Side-chain substitutions in a minibinder against a glyoxalase

The target is a Bacteroidota glyoxalase, or possibly one domain of it: MHLNRTEIRPLIKGIDMGLNKSLEEDFQNKTLRPIIKMQHDLLVAYFKDYLISKKCKFEPLSNSKKQDYISTLFKKDHAFKLELRGLIVGHFTTDEFAVYCQRKSDFNKRIVGMIQERISSVLDVI

The starting design is a minibinder of 73 residues: QWAQLERFINVLKGSLTKSELQNLYIGYDPDGDDDDDDDKFKSLAEMLEFLKIIYPGSLTKAQWAELERIAAQ

The predicted pose of the binder on its target:
């Protein structure tokens, strides 16, 4: 017996406590949240490497300046956004990918927003 | 407008990688509609602001000054 890709994902406590009213909420809760949590350390490492490659001394920036950087990055750096989405989409099963394709634009925006929120939540230790 | 972009990009050569320069080219859309695409640069001034925020240590004072001059045209 071997594990499939969904079996290595972390549990998300409290997620299944309510009714899902939309495709987007259901996919977010059952697919996106577990994968993004699983990828947390890699996402943080990727962002740190990005800062090094841009020669950015991020740690001494004020919290306001750090938020400006994050907002600008996630709004204007298309290549960065594509690469981060790939880190998440690459973990989908083919069934999950089929769901993703039904609302691709909406799910792309949600993936990017969820990663941005996750990076923003750890700015004090970067 | 495209001639100004070429002069702008030429200042950045040697400081940004080819992939980074191409990302700026792909992102430049001065003729795009105002109502739909926040992730495109509508002017060199917008691109300069992006560079100041994202690449703050990547250019010399002379390079920054030249970009300001080009973007003001």

The site on the target is mostly helical. Y50, Y69, T72 and L73 offer a largely nonpolar patch, accompanied by the lysines K54, K55, K75, K76 and K81 and an acidic loop residue, D77. The binder meets this surface with helices 2 and 3 and nearby loops.

All structures and binding outcomes here come from computation, not measurement. Each variant is made from and compared with the working design, the best so far, which is initially the starting sequence.

Variant 1. Modeling suggests that, upon substitution of F to M at position 50, I to R at position 54 and Y to L at position 55, the binder loses much of its affinity. Binder I54, in helix 3, ordinarily rests in the nonpolar patch, with F50 against target T72, K76 and D77, and binder Y55 against target K54. The variant cannot be placed reliably. Burying arginine's charge is a plausible cost, although the substitutions are not separated.

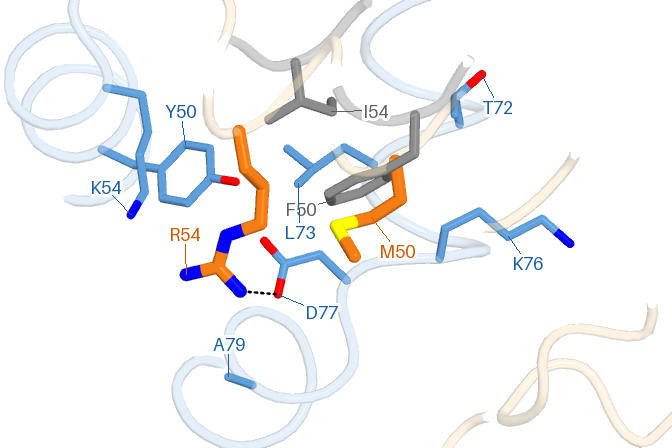
I to R at position 54 and F to M at position 50, old side chains gray and new ones orange, with target residues including Y50, K54, T72 and K76 in blue. The close-ups each come from a single predicted structure, whose polar contacts are dashed; a bond that most other predictions lack is treated as absent in the text.

Variant 2. The change is F to L at position 41, I to V at position 54 and S to T at position 58, and the predicted hold is looser. Binder L41 still touches target K76, but the shorter V54 gives up packing against target Y50 and Y69. T58 lacks serine's hydrogen bond to the target K54 backbone. Elsewhere, binder E46 loses its salt bridge to target K76, while binder N23 gains contact with target A79. Any of the losses could contribute.

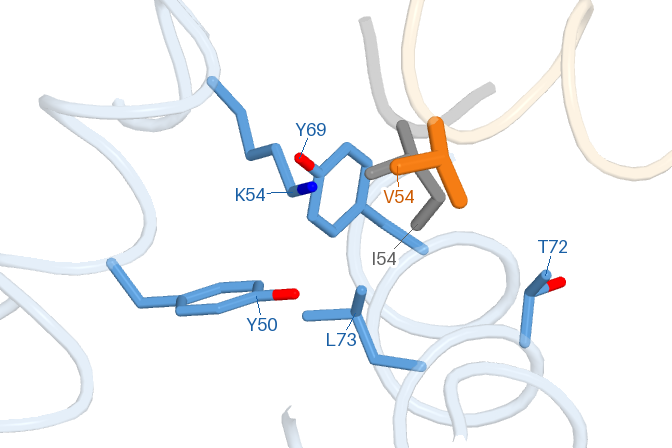
I to V at position 54, with target Y50, K54, Y69, T72 and L73.

Variant 3. Here E to K at position 46, F to R at position 50 and S to T at position 58 sharply lower predicted binding. No dependable complex emerges. Binder E46 and F50 both face target K76 from helix 3, so positive charges in their place may repel that lysine.

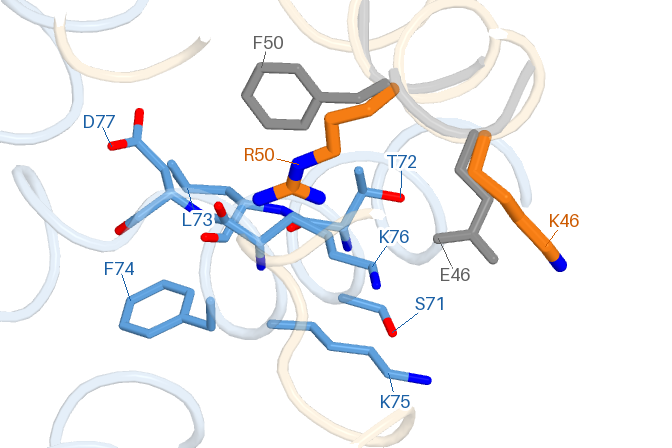
F to R at position 50 and E to K at position 46, overlaid on the working design's pose near target T72, K75, K76 and D77.

Variant 4. Modeling suggests that, with F to K at position 50, I to V at position 53 and P to A at position 56, affinity falls steeply. Originally, binder I53 lies against target Y69 and T72, and binder P56 against target C56. Shrinking both while replacing the F50 ring probably removes nonpolar contact, though the new arrangement is uncertain.

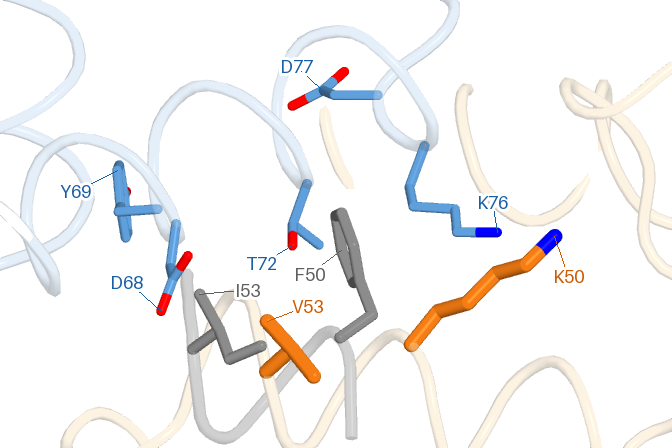
I to V at position 53 and F to K at position 50, with target Y69, T72, K76 and D77.

Variant 5. The change is E to K at position 20, and the computed hold is far looser. Binder E20, in helix 2, forms a salt bridge with target K54. Reversing the charge presumably turns attraction into repulsion, and the binder has no clear placement.

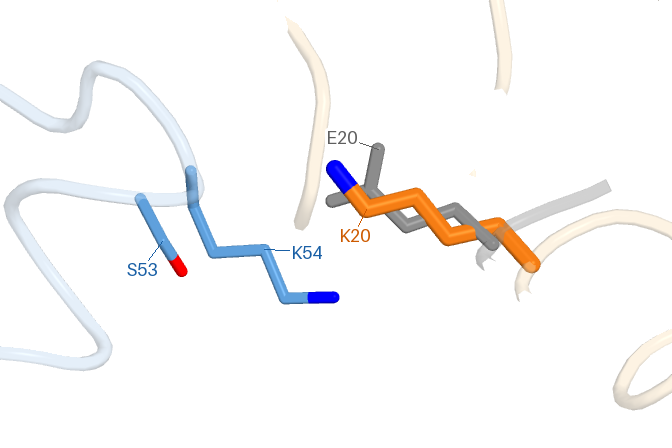
E to K at position 20, beside target S53 and K54.

Variant 6. Here I to F at position 54 greatly lowers modeled binding. The isoleucine fits among target Y50, K54, Y69, T72 and L73, whereas phenylalanine yields no trustworthy pose. Both are hydrophobic, which suggests that size and shape matter in this patch.

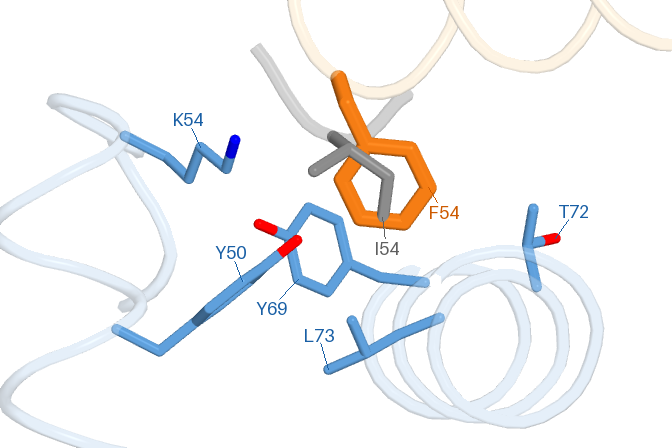
I to F at position 54, among target Y50, K54, Y69, T72 and L73.

Variant 7. Modeling suggests that N to D at position 23, F to L at position 50 and P to S at position 56 together cost much of the affinity. Binder N23, in helix 2, hydrogen bonds to target D77, and aspartate would set one acid against another. With the complex unresolved, lost packing at the other positions is an equally possible cause.

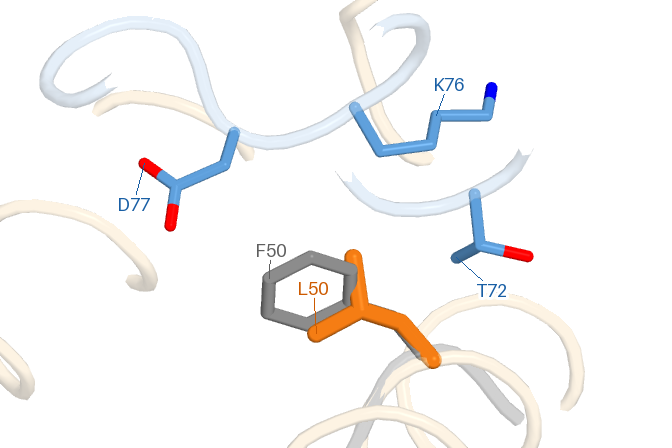
F to L at position 50, with target T72, K76 and D77.

Variant 8. The change is E to W at position 20, and the expected hold is much looser. Tryptophan cannot form the salt bridge to target K54, and the binder's placement becomes uncertain. Since neutral and positive replacements both fare badly, the acid itself seems important.

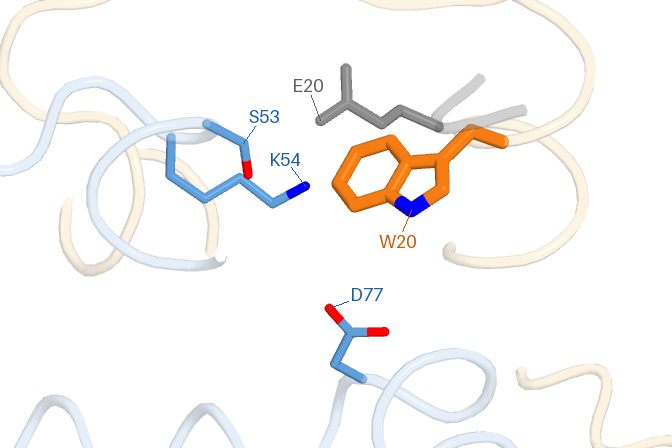
E to W at position 20, overlaid on the working design's pose near target S53, K54 and D77.

Variant 9. Here F to D at position 41 strongly lowers predicted binding. Binder F41 reaches from a loop to lie against target K76. An acid might seem a natural partner for lysine, yet no convincing complex results. The ring may be needed to cover the lysine's hydrocarbon stem or to support its own loop.

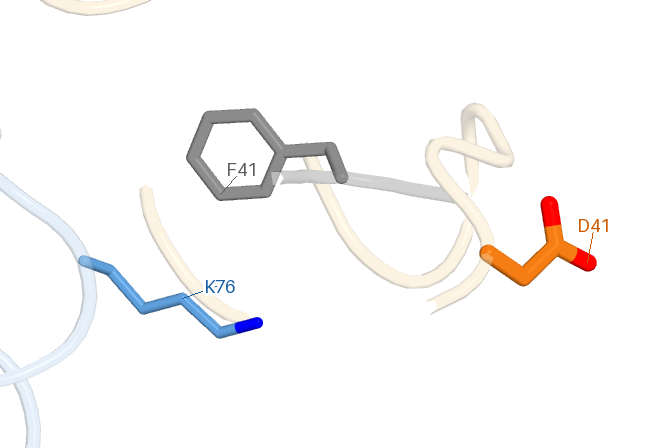
F to D at position 41, overlaid on the working design's pose beside target K76.

Variant 10. Modeling suggests that, upon N to F at position 23, I to T at position 54 and S to D at position 58, the binder loses a great deal of affinity. Phenylalanine cannot keep the hydrogen bond to target D77, and threonine brings a hydroxyl to the nonpolar patch. Without a reliable structure, the loss cannot be assigned to any one substitution.

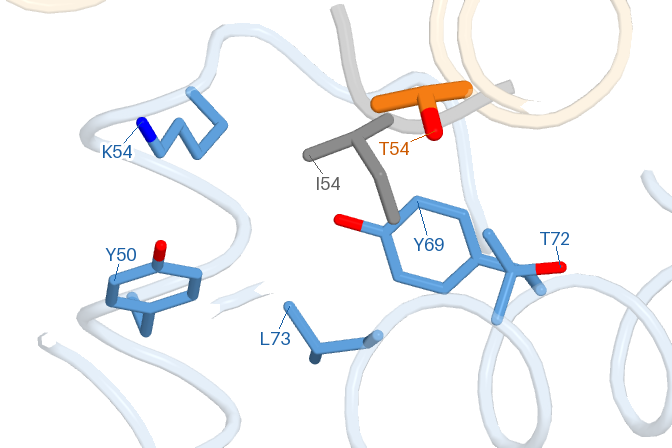
I to T at position 54, with target Y50, K54, Y69, T72 and L73.

Variant 11. The change is I to Y at position 53, and the predicted hold is far looser. Isoleucine seats helix 3 against target Y69 and T72, while the variant finds no settled position. The larger tyrosine may crowd that junction.

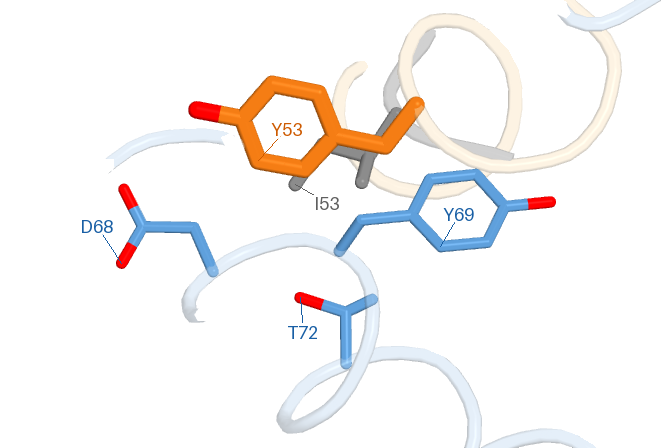
I to Y at position 53, near target D68, Y69 and T72.

Variant 12. Here S to F at position 58 raises predicted binding. This binder loop residue trades its hydrogen bond to the target K54 backbone for packing against target K54 and K55. Contact between the ring and the lysine stems apparently outweighs that loss, along with the loss of a backbone hydrogen bond from binder I54 to target Y69. This variant becomes the working design.

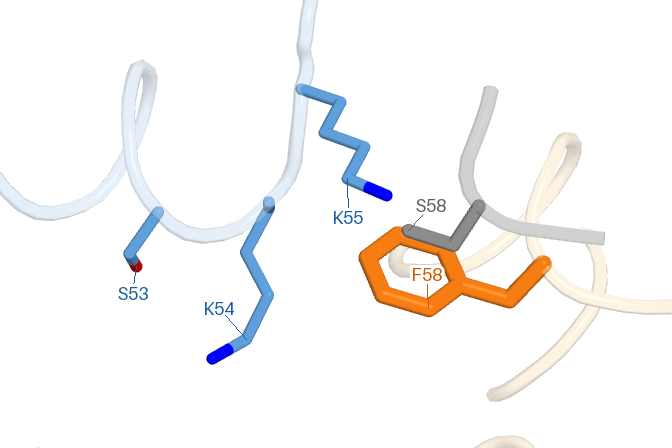
S to F at position 58, with target S53, K54 and K55.

Variant 13. Modeling suggests that, upon N to F at position 23, affinity drops sharply. In the working design, N23 hydrogen bonds to target D77 and the A79 backbone, and also rests against A79. Phenylalanine only grazes target K76 and D77. Binder D39 also loses its salt bridge to target K81, and binder F50 its contact with D77, so the ring seems to disturb the surrounding interface.

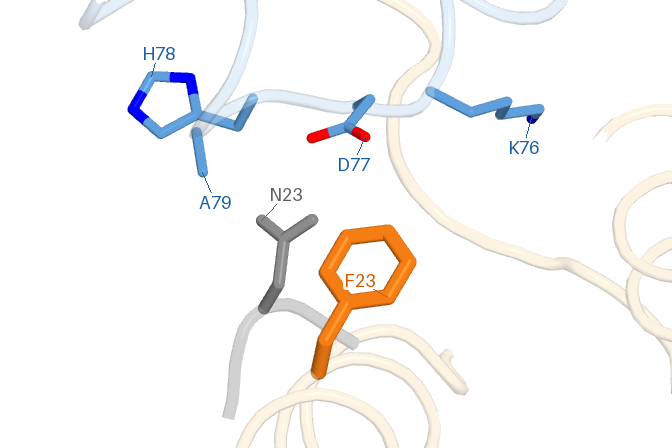
N to F at position 23, with target K76, D77, H78 and A79.

Variant 14. The change is E to H at position 46, and the modeled hold is looser. The salt bridge to target K76 disappears, and histidine makes no lasting contact. A new salt bridge between binder D38 and target K75 evidently does not compensate. Removing negative charge near so many lysines may be the cost.

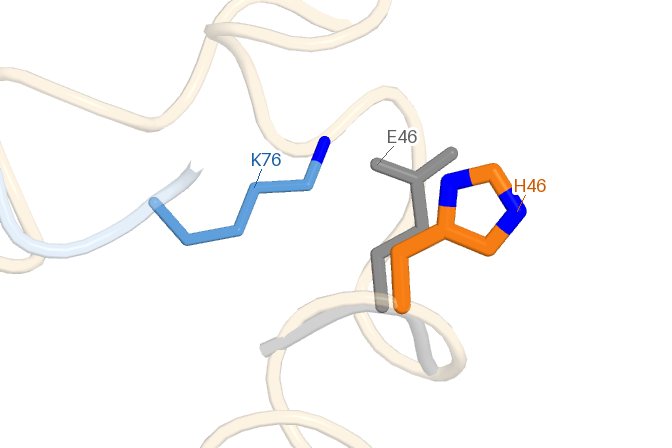
E to H at position 46, near target K76.

Variant 15. Here N to Y at position 23, D to N at position 39 and F to L at position 50 greatly lower computed binding. The binder cannot be positioned with confidence. Tyrosine may repeat the trouble phenylalanine causes at position 23, but the variant also neutralizes the partner of target K81 and removes the F50 ring.

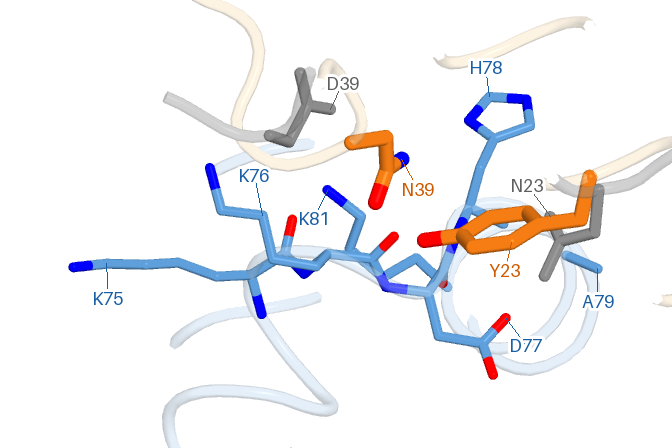
N to Y at position 23 and D to N at position 39, overlaid on the working design's pose near target K76, D77, A79 and K81.

Variant 16. Modeling suggests that, upon E to D at position 46, G to N at position 57 and W to F at position 64, the binder gains affinity. In the binder loop, N57 hydrogen bonds to the target K55 backbone, where glycine has no stable contact. Position 64, in helix 4, makes no lasting contact before or after. As in variant 14, the salt bridge to target K76 is lost and binder D38 gains one to target K75, so that exchange cannot alone explain either outcome. The retained negative charge or the new hydrogen bond may help, but neither is isolated. All three substitutions enter the working design.

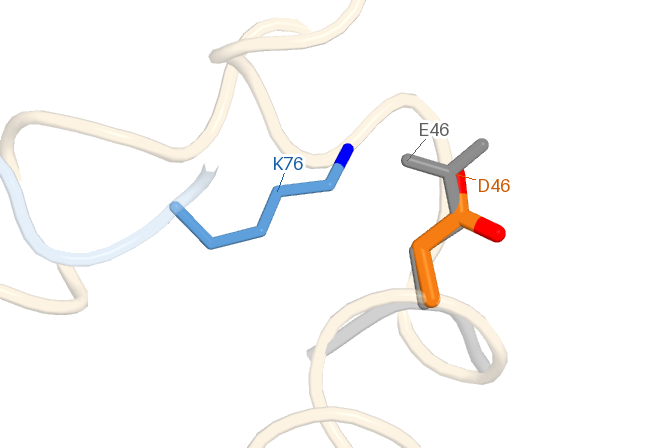
E to D at position 46, near target K76.

Variant 17. The change is Y to D at position 55, and the predicted hold is looser. This loop tyrosine lies against target K54 and hydrogen bonds to it. Aspartate stays in contact and forms a salt bridge, and binder N57 gains a hydrogen bond to the K54 backbone, but binder D38 loses its bridge to target K75. These contacts do not clearly explain the decline, though the ring's broader surface may matter. The working design is unchanged.

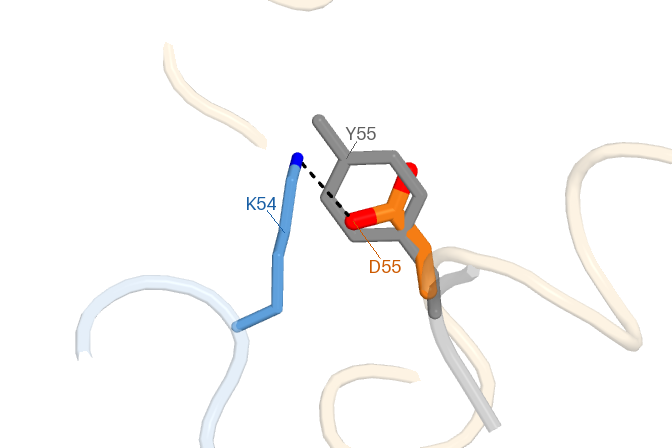
Y to D at position 55, beside target K54.

The best design is variant 16, which is predicted to bind far better than the start. It carries E to D at position 46, G to N at position 57, S to F at position 58 and W to F at position 64.

Its sequence is: QWAQLERFINVLKGSLTKSELQNLYIGYDPDGDDDDDDDKFKSLADMLEFLKIIYPNFLTKAQFAELERIAAQ

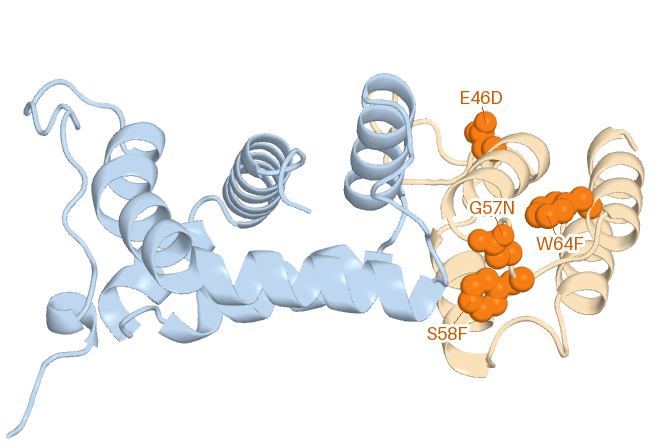
The final complex, with the target pale blue, the binder pale orange and side chains that differ from the start as orange spheres.

Against this target, the predictions favor closely fitted hydrophobic side chains on helix 3: isoleucine at binder positions 53 and 54, and probably phenylalanine at 50, although that residue is never changed alone. They favor aromatic rings along the target's lysines, with binder F41 on K76, Y55 on K54, and F58 on K54 and K55.

Among polar residues, they favor an acid at binder position 20 facing target K54, and a small hydrogen-bonding amide at 23 facing target D77 and A79. Acids at binder positions 38, 39 and 46 and asparagine at 57 have less direct support. The predictions argue against aromatic rings at 23, 53 or 54, against added positive charge facing the lysines, and against trading the rings at 41 or 55 for acids simply because a lysine is near.